# Mutating a minibinder against a viral A-type inclusion protein

The target was the viral A-type inclusion protein from a Chitinophagaceae bacterium, or possibly one domain of it.

Target sequence: MKKIVLPLLLVIVAFACNNNHDGHKPSDKAPKTLEDSLVKDIDDGHIVGMSKMAKLHKAQQNVKRALDSIAVLPVKTQQAAAEYVAALNKAAEDLNYADFAMEKWMTEYNPDSSLNDKEKRLQYLHSEQMKVDKMKNAILNSLQKADSILQITK

Starting binder sequence: MPEHQVRFLRRLFRIALRRQKAKGELSEEEVEDIIFFYAYFYRMLRKSDSPEARELRRELAEALSPEQLRQFYRILREL

Modelled complex:
């Protein structure tokens, strides 16, 4: 009954280049091209990152709440918490960077880049795979750090 | 937002709709993640005034049930 919408990212992986057949060749058994593999690897990394964005947004809110709670305490209590505040600020910075990195990459990625030049296209896709991996890891690492830091106070 | 990114998001959305028709039940968590994705994409698309971006924003909202759409706008307001 609540089955109207599927995870967008999982569906993307399944579509890989299905509609560009040349029509007269009966060969569906040819292996996927390197280009197709790179596009799939990029999509997979993006899917992993996007699947964590709801948790990342929640973590941003929780870190801010923790910082705000400390900021209204007496000055001597704030001084005693200085290392914890520094860790919270670092966690906030890492979460905010990861959020920015996802949006920046989605804005800049051109899946149709260099369609007329196979070598330039492969170079571009390799470069974008590396960027997606860095972005994915920034998201995952920022979440792990925030979870660890927020558990300390409870 | 560049026009090629609007086209990229539209391709992703069309594929998601096609797979949605073929799938069975989703967990509550999976549904919540999908609604967040739609709100996240909608926010990005609001930065563009192009007819293509406006149409895609409409399509994202229309893909959601009334119950899901309430959750979508709640998330979008927080983003």
């Amino acid at each position: 009954m609540k089955k109207i919408v599927l995870p967008l990212l999982l569906v993307i992986v399944a579509f890989a280049c299905n509609n560009n057949h040349d029509g007269h060749k009966p060969s569906d058994k040819a292996p996927k091209t390197l280009e197709d593999s790179l596009v799939k690897d990029i999509d997979d990394g993006h899917i992993v990152g996007m699947s964590k964005m709801a948790k990342l947004h929640k973590a941003q809110q929780n870190v801010k709440r923790a910082l705000d709670s400390i900021a209204v305490l007496p000055v001597k209590t704030q001084q005693a918490a200085a290392e914890y505040v520094a860790a919270l600020n670092k966690a906030a910075e890492d979460l905010n960077y990861a959020d920015f990195a996802m949006e920046k990459w989605m804005t800049e990625y051109n899946p149709d880049s260099s369609l007329n030049d196979k070598e330039k296209r492969l170079q571009y896709l390799h470069s974008e795979q590396m960027k997606v991996d860095k972005m994915k890891n920034a998201i995952l690492n920022s979440l792990q750090k925030a979870d660890s830091i927020l558990q300390i106070t409870k | 937002m560049p026009e090629h990114q609007v086209r990229f998001l539209r391709r992703l959305f069309r594929i998601a709709l096609r797979r949605q028709k073929a799938k069975g039940e989703l967990s509550e968590e999976e549904v919540e993640d999908i609604i967040f994705f739609y709100a996240y994409f909608y926010r990005m698309l609001r930065k563009s005034d192009s007819p293509e971006a406006r149409e895609l924003r409409r399509e994202l909202a229309e893909a959601l049930s009334p119950e899901q759409l309430r959750q979508f706008y709640r998330i979008l307001r927080e983003l």

Every structure and change in binding below was predicted computationally, not measured.

## Round 1: F41W and R43L

Judged against the starting design, the first baseline, F41W with R43L conferred greatly diminished predicted binding. On the binder's second helix, Phe41 had rested against target Met106, and Arg43 had formed a salt bridge with target Glu103. The variant could not be placed reliably. Leucine cannot pair with a charge, and tryptophan may have been too bulky, but the two effects were not separated.

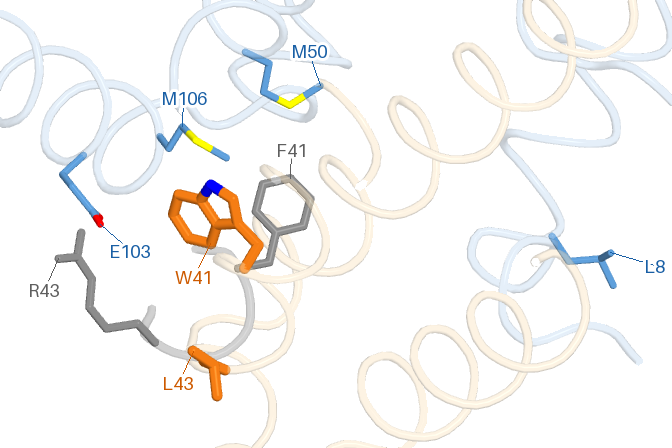
F41W and R43L are shown with old side chains in gray, new ones in orange, and target Leu8, Met50, Glu103 and Met106 in blue. These views use one predicted model apiece and draw its polar contacts as dashes; a bond that most other predictions lack is treated as absent in the text.

## Round 2: A63L

The predicted affinity of the A63L variant came out behind the baseline. Ala63, on the binder's third helix, had only grazed target Val5, and the variant's position on the target was uncertain. So faint a contact did not explain the loss, and alanine stayed.

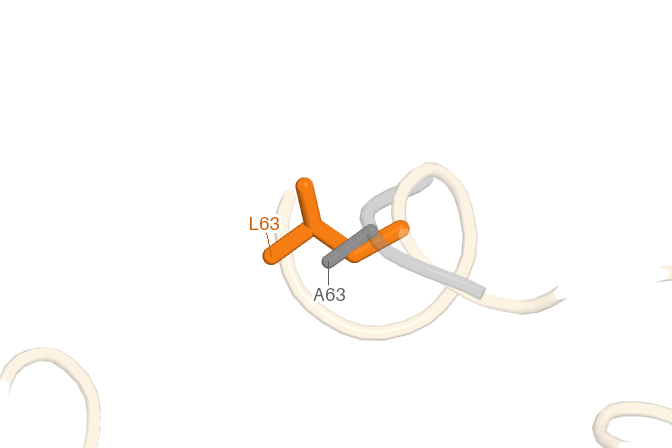
A63L is shown with no target residue near enough to draw.

## Round 3: R11Y and I34F

The binder was altered by R11Y and I34F, and its modelled grip was greatly loosened. Arg11 on its first helix had brushed target Pro111, while Ile34 on its second had no consistent partner. No dependable complex emerged. The added rings may have disturbed the binder's own packing, though the contacts offered no clear cause.

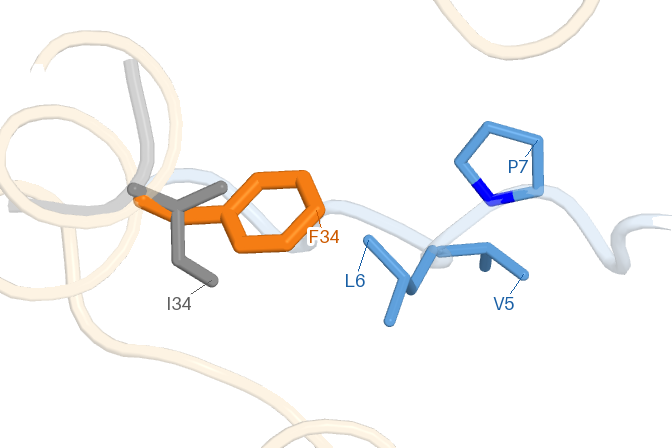
I34F is shown with target Val5, Leu6 and Pro7.

## Round 4: V31T and F37W

For predicted binding, V31T with F37W was highly beneficial. Both sat on the binder's second helix. Position 31 made no lasting target contact before or after, whereas both rings at position 37 lay against target Met50. The binder shifted, bringing its Phe8 and Tyr40 onto target Met106.

Tryptophan offers a flexible methionine a broader surface than phenylalanine does, which may have helped reseat the helix, although a contribution from V31T could not be excluded. Both mutations entered the baseline.

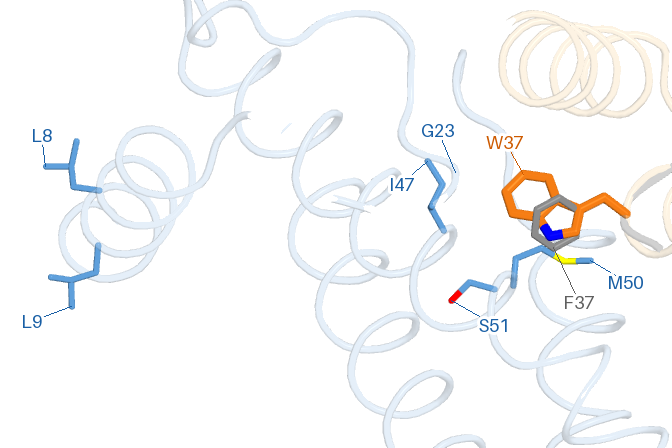
F37W is shown with target residues including Ile47, Met50 and Ser51.

## Round 5: L12I and Y40F

Compared with the new baseline, L12I with Y40F conferred improved predicted binding. On the binder's first helix, Leu12 had touched target His46, and Ile12 reached target Asp43 and Ile47 as well. On the second helix, Phe40 kept the tyrosine's contacts with target Met50, Met53 and Met102 but left Met106. Lacking a hydroxyl, it leaned on target Glu103 instead of hydrogen bonding to its backbone.

The binder moved, and its Arg19 and Asp33 gained salt bridges to target Asp44 and Lys55, respectively. Binder Phe8 exchanged target Met106 for His46, and binder Leu79 left target His57. The gain may have come from this overall fit, and both mutations were carried forward.

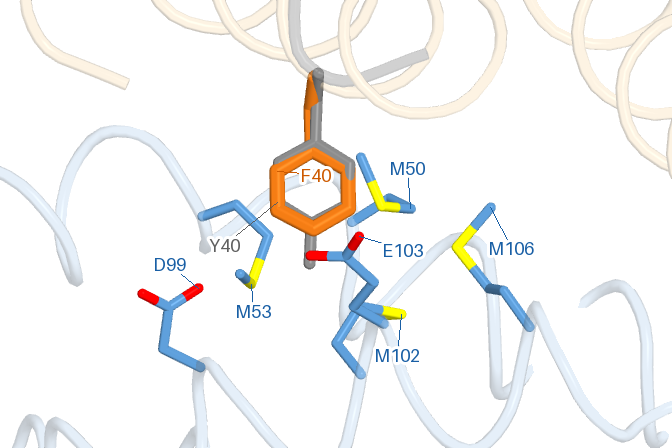
Y40F is shown with target Met50, Met53, Asp99, Met102, Glu103 and Met106.

## Round 6: F8W and E78A

The computed affinity of the variant carrying F8W and E78A fell far behind the baseline. Binder Phe8 had nestled among target His46, Trp105, Tyr109 and Pro111. Tryptophan kept these neighbours and added Met106 as the binder shifted. On the binder's fourth helix, Glu78 had hydrogen bonded to target His57, which alanine only skimmed. Either the lost bond or an awkward fit of the larger ring could have been responsible, so an extra contact was no guarantee of improvement.

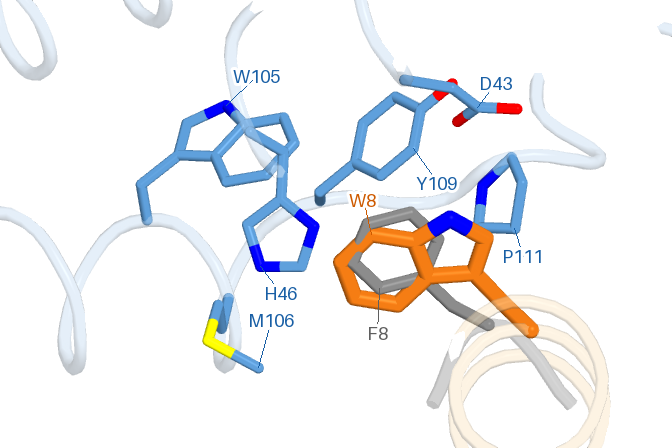
F8W is shown with target Asp43, His46, Trp105, Met106, Tyr109 and Pro111.

## Round 7: F8A and W37L

The binder received F8A and W37L, and its predicted hold became much weaker. Its Phe8 had occupied the ring-rich patch around target Trp105 and Tyr109, and its Trp37 had covered target Ile47 and Met50. The variant had no trustworthy placement. Shrinking both aromatic residues probably removed too much nonpolar surface, and the pair was discarded.

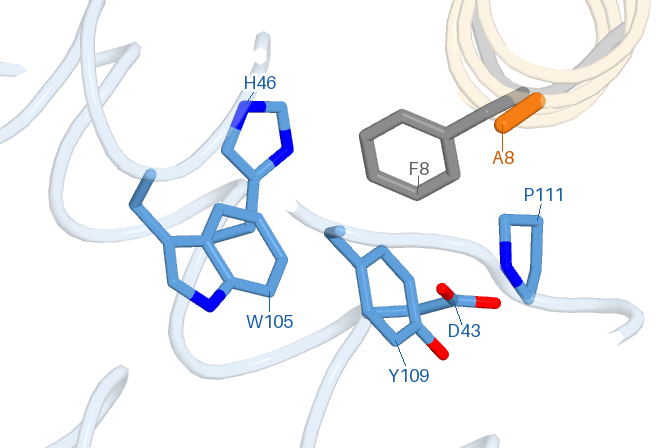
F8A is shown with the variant laid onto the baseline's pose, beside target Asp43, His46, Trp105, Tyr109 and Pro111.

## Round 8: Q5H and F36L

For modelled binding, Q5H with F36L was very harmful. Gln5, early in the binder's first helix, had touched target Thr107 and hydrogen bonded to its backbone. Phe36 on the second helix had spanned target Met53, Ala54 and His57. Histidine may not reproduce glutamine's bonding geometry, and leucine lacks a flat face, but the new complex was too uncertain to check either idea.

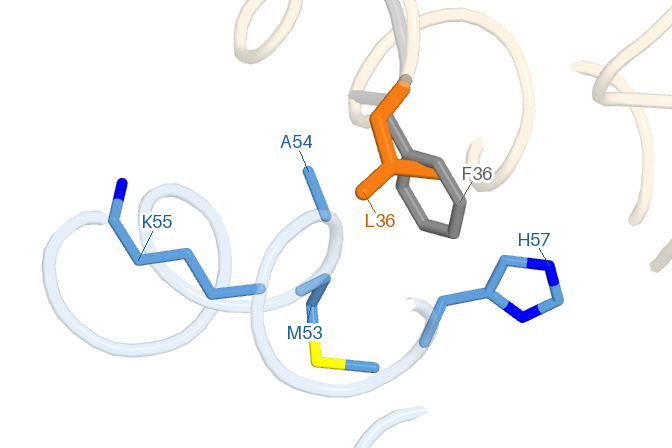
F36L is shown with the variant laid onto the baseline's pose, beside target Met53, Ala54, Lys55 and His57.

## Round 9: R10L

Judged against the baseline, R10L conferred sharply diminished predicted binding. Arg10 on the binder's first helix had no persistent target contact, yet the variant found no convincing position. The contacts left this unexplained. A residue outside the interface was evidently not always free to change.

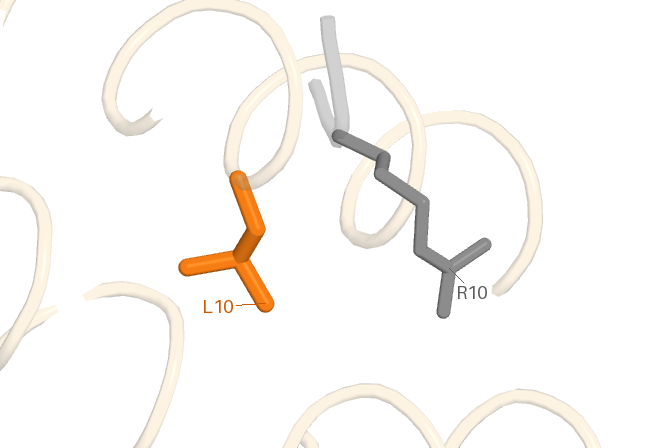
R10L is shown with no target residue close enough to appear.

## Round 10: I12R and E29D

With I12R and E29D, expected affinity came out behind the baseline. Binder Arg12 formed a salt bridge with target Asp43 and a hydrogen bond with His46, but gave up isoleucine's contact with target Ile47. On the binder's second helix, the shorter Asp29 lost the bridge that Glu29 had made to target Lys55.

The binder shifted, rearranging hydrogen bonds near its N-terminus and breaking the bridges from its Arg19 and Asp33 to target Asp44 and Lys55. The new polar contacts apparently did not repay these losses.

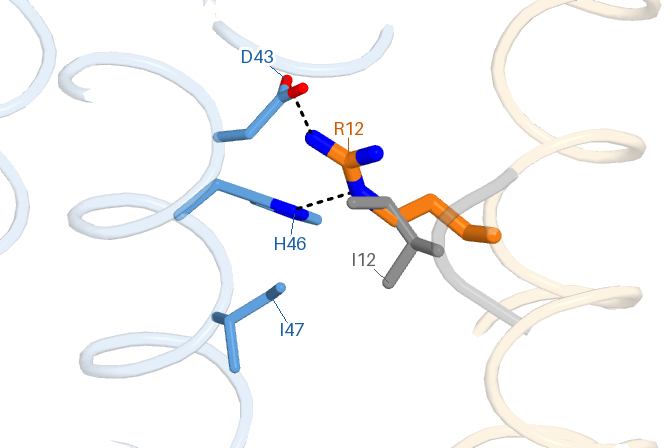
I12R is shown with target Asp43, His46 and Ile47.

## Round 11: F40V and R43E

The binder was altered by F40V and R43E, which greatly loosened its computed grip. Its Phe40 had lain against target Met50, Met53, Met102 and Glu103, and its Arg43 had paired with that same glutamate. Neither replacement kept a steady contact, and binder Gln5 lost target Thr107 as the complex rearranged. Valine was probably too short to reach the methionines, while glutamate may have been repelled by target Glu103.

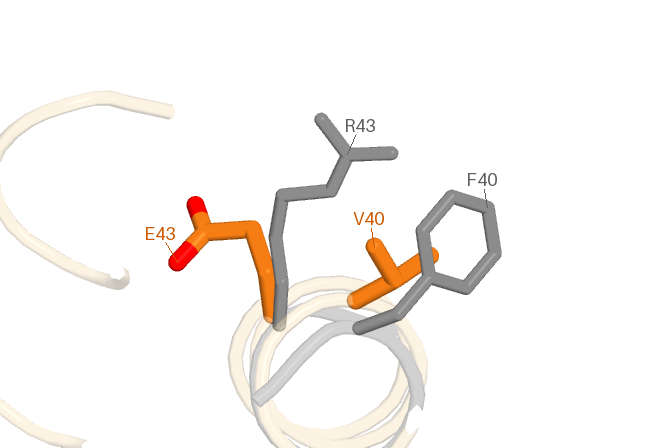
F40V and R43E are shown with the old binder laid onto the new pose and no target residue near enough to draw.

## Round 12: F41Y

For predicted binding, F41Y was beneficial. Binder Tyr41 preserved phenylalanine's packing against target His46, Met50 and Met106 and added a hydrogen bond to His46. With an accompanying shift, binder Arg19 gained a salt bridge to target Asp28, and binder Glu29 settled against target Lys55.

Because this mutation came alone, the credit was its own. Tyrosine plausibly suited a site where methionines bordered a histidine, offering a ring to the former and a hydroxyl to the latter. It joined the baseline.

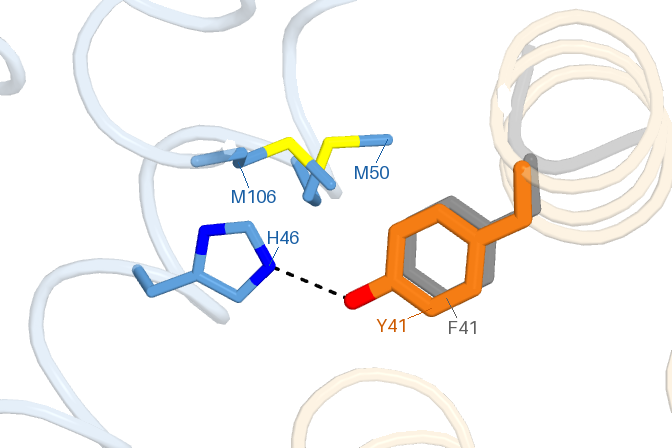
F41Y is shown with target His46, Met50 and Met106.

## Round 13: D33N

Against the updated baseline, D33N conferred essentially no change in predicted binding. Binder Asp33 had formed a salt bridge with target Lys55, whereas the neutral asparagine hydrogen bonded to the backbone of target Ser51. One polar contact seemed to stand in for the other, and aspartate was retained.

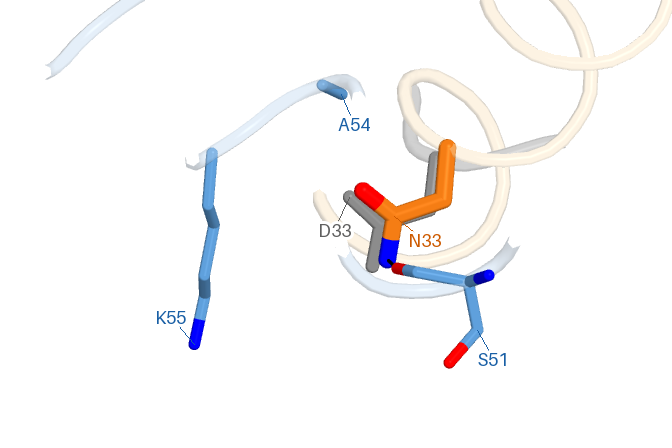
D33N is shown with target Ser51, Ala54 and Lys55.

## Round 14: Q5A and W37L

The modelled affinity of the variant with Q5A and W37L trailed the baseline. Binder Ala5 still touched target Thr107 but lost the hydrogen bond to its backbone. Binder Leu37 kept target Met50 while trading target Ile47 for target Ile12. The shifted binder gained contacts through its Pro2 and His4, apparently too little to compensate.

W37L had also been part of the loss in round 7. That suggested a preference for a large ring here, although the mutation was never tested alone.

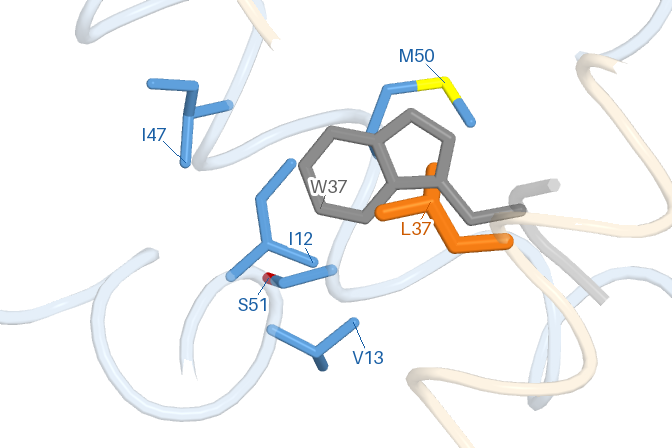
W37L is shown with target Ile12, Val13, Ile47, Met50 and Ser51.

## Round 15: R18A and K23A

The binder's first helix was altered by R18A and K23A, and the predicted grip stayed about as it was. Binder Arg18 had formed a salt bridge with target Asp28, while its replacement merely grazed target Ala14. Binder position 23 had no regular partner either way. The bridge, made to a target loop, seemed dispensable, and neither mutation was adopted.

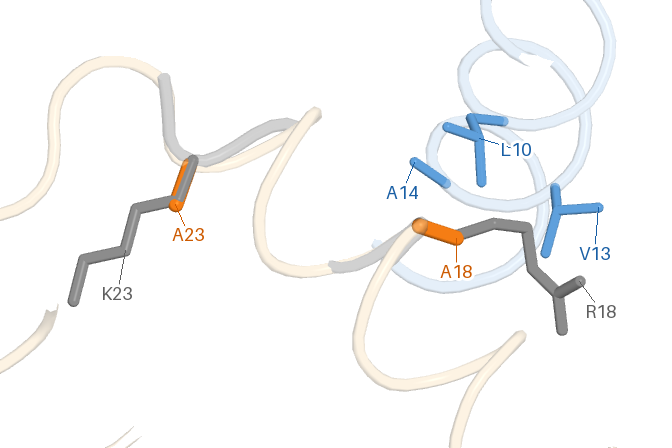
R18A and K23A are shown with the old binder laid onto the new pose, near target Leu10, Val13 and Ala14.

## Round 16: H4S

For computed binding, H4S was largely inconsequential. Binder His4 had rested on target Asn110. The smaller serine hydrogen bonded to that residue and touched Pro111 and Asp112 in the same target loop. As the binder shifted, its Gln5 and Phe40 gained contacts, but its Arg19 lost the bridge to target Asp28. These changes may have cancelled, and histidine stayed.

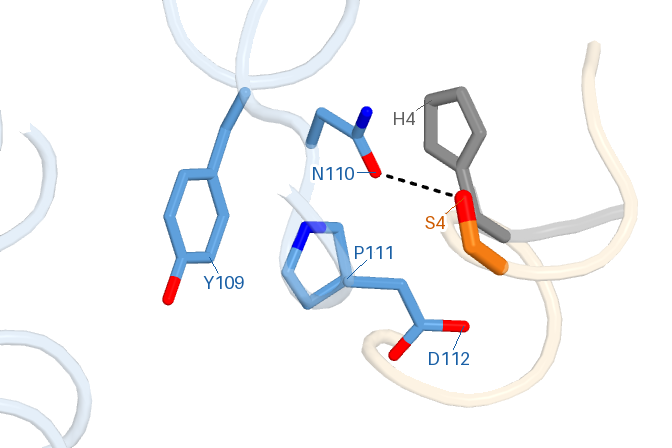
H4S is shown with target Tyr109, Asn110, Pro111 and Asp112.

## Round 17: F40Y and E78D

Judged against the baseline, F40Y with E78D conferred no appreciable change in predicted binding. Binder Tyr40 kept target Met50 and Met53 but lost Met102, and either acid at binder position 78 made only glancing contact with target His57. Both rings therefore seemed acceptable at position 40, a further reason not to credit round 5 to Y40F alone. The baseline was unchanged.

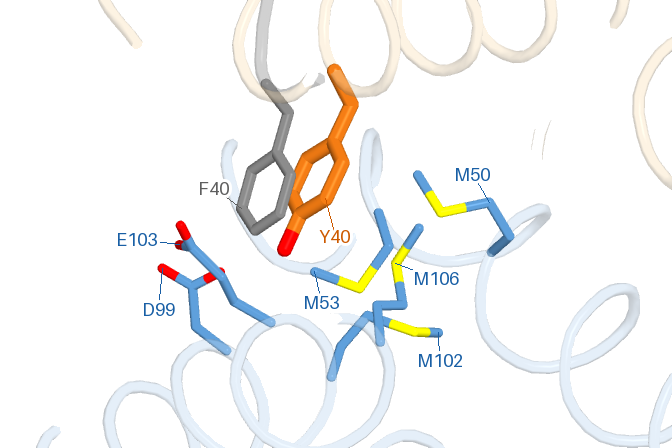
F40Y is shown with target Met50, Met53, Asp99, Met102, Glu103 and Met106.

## What the predictions favored

The best design was the one from round 12. It carried L12I, V31T, F37W, Y40F and F41Y, and was predicted to bind far better than the start, with a confidently modelled interface.

Final binder sequence: MPEHQVRFLRRIFRIALRRQKAKGELSEEETEDIIFWYAFYYRMLRKSDSPEARELRRELAEALSPEQLRQFYRILREL

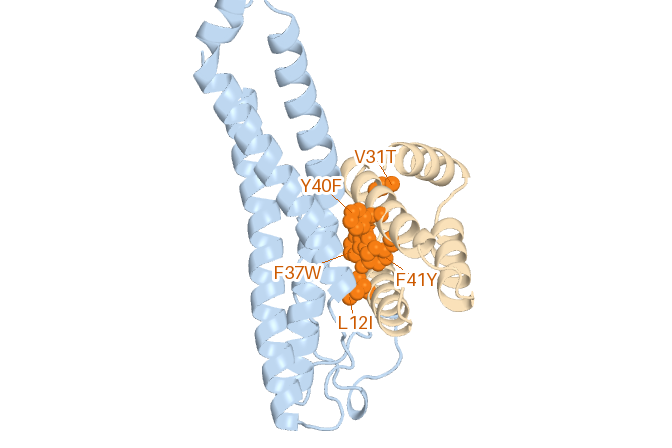
The whole final complex is shown with the target in pale blue, the binder in pale orange, and side chains that differ from the start as orange spheres.

The predictions favored an aromatic face on the binder's second helix, laid across target Met50, Met53, Met102 and Met106. That face comprised Phe36, Trp37, phenylalanine or tyrosine at position 40, and Tyr41 with its hydrogen bond to target His46. On the first helix, they favored Phe8 among the rings of target His46, Trp105 and Tyr109, a branched nonpolar Ile12 against target Ile47, and Gln5 bonding to the backbone of target Thr107.

Around this core, the models favored complementary charges: binder Arg43 and Lys47 facing target Glu103, binder Arg19 facing target Asp44, and binder Glu29 facing target Lys55. Binder positions 4, 18, 23 and 33 tolerated the replacements tried.

The predictions argued against shrinking the aromatic residues, placing tryptophan at binder position 8 or 41, putting arginine at 12, or removing the positive charge at 43, although each of these warnings came from paired mutations. Leucine at binder position 10 or 63 lowered predicted binding on its own, even though the original residues had little or no contact with the target.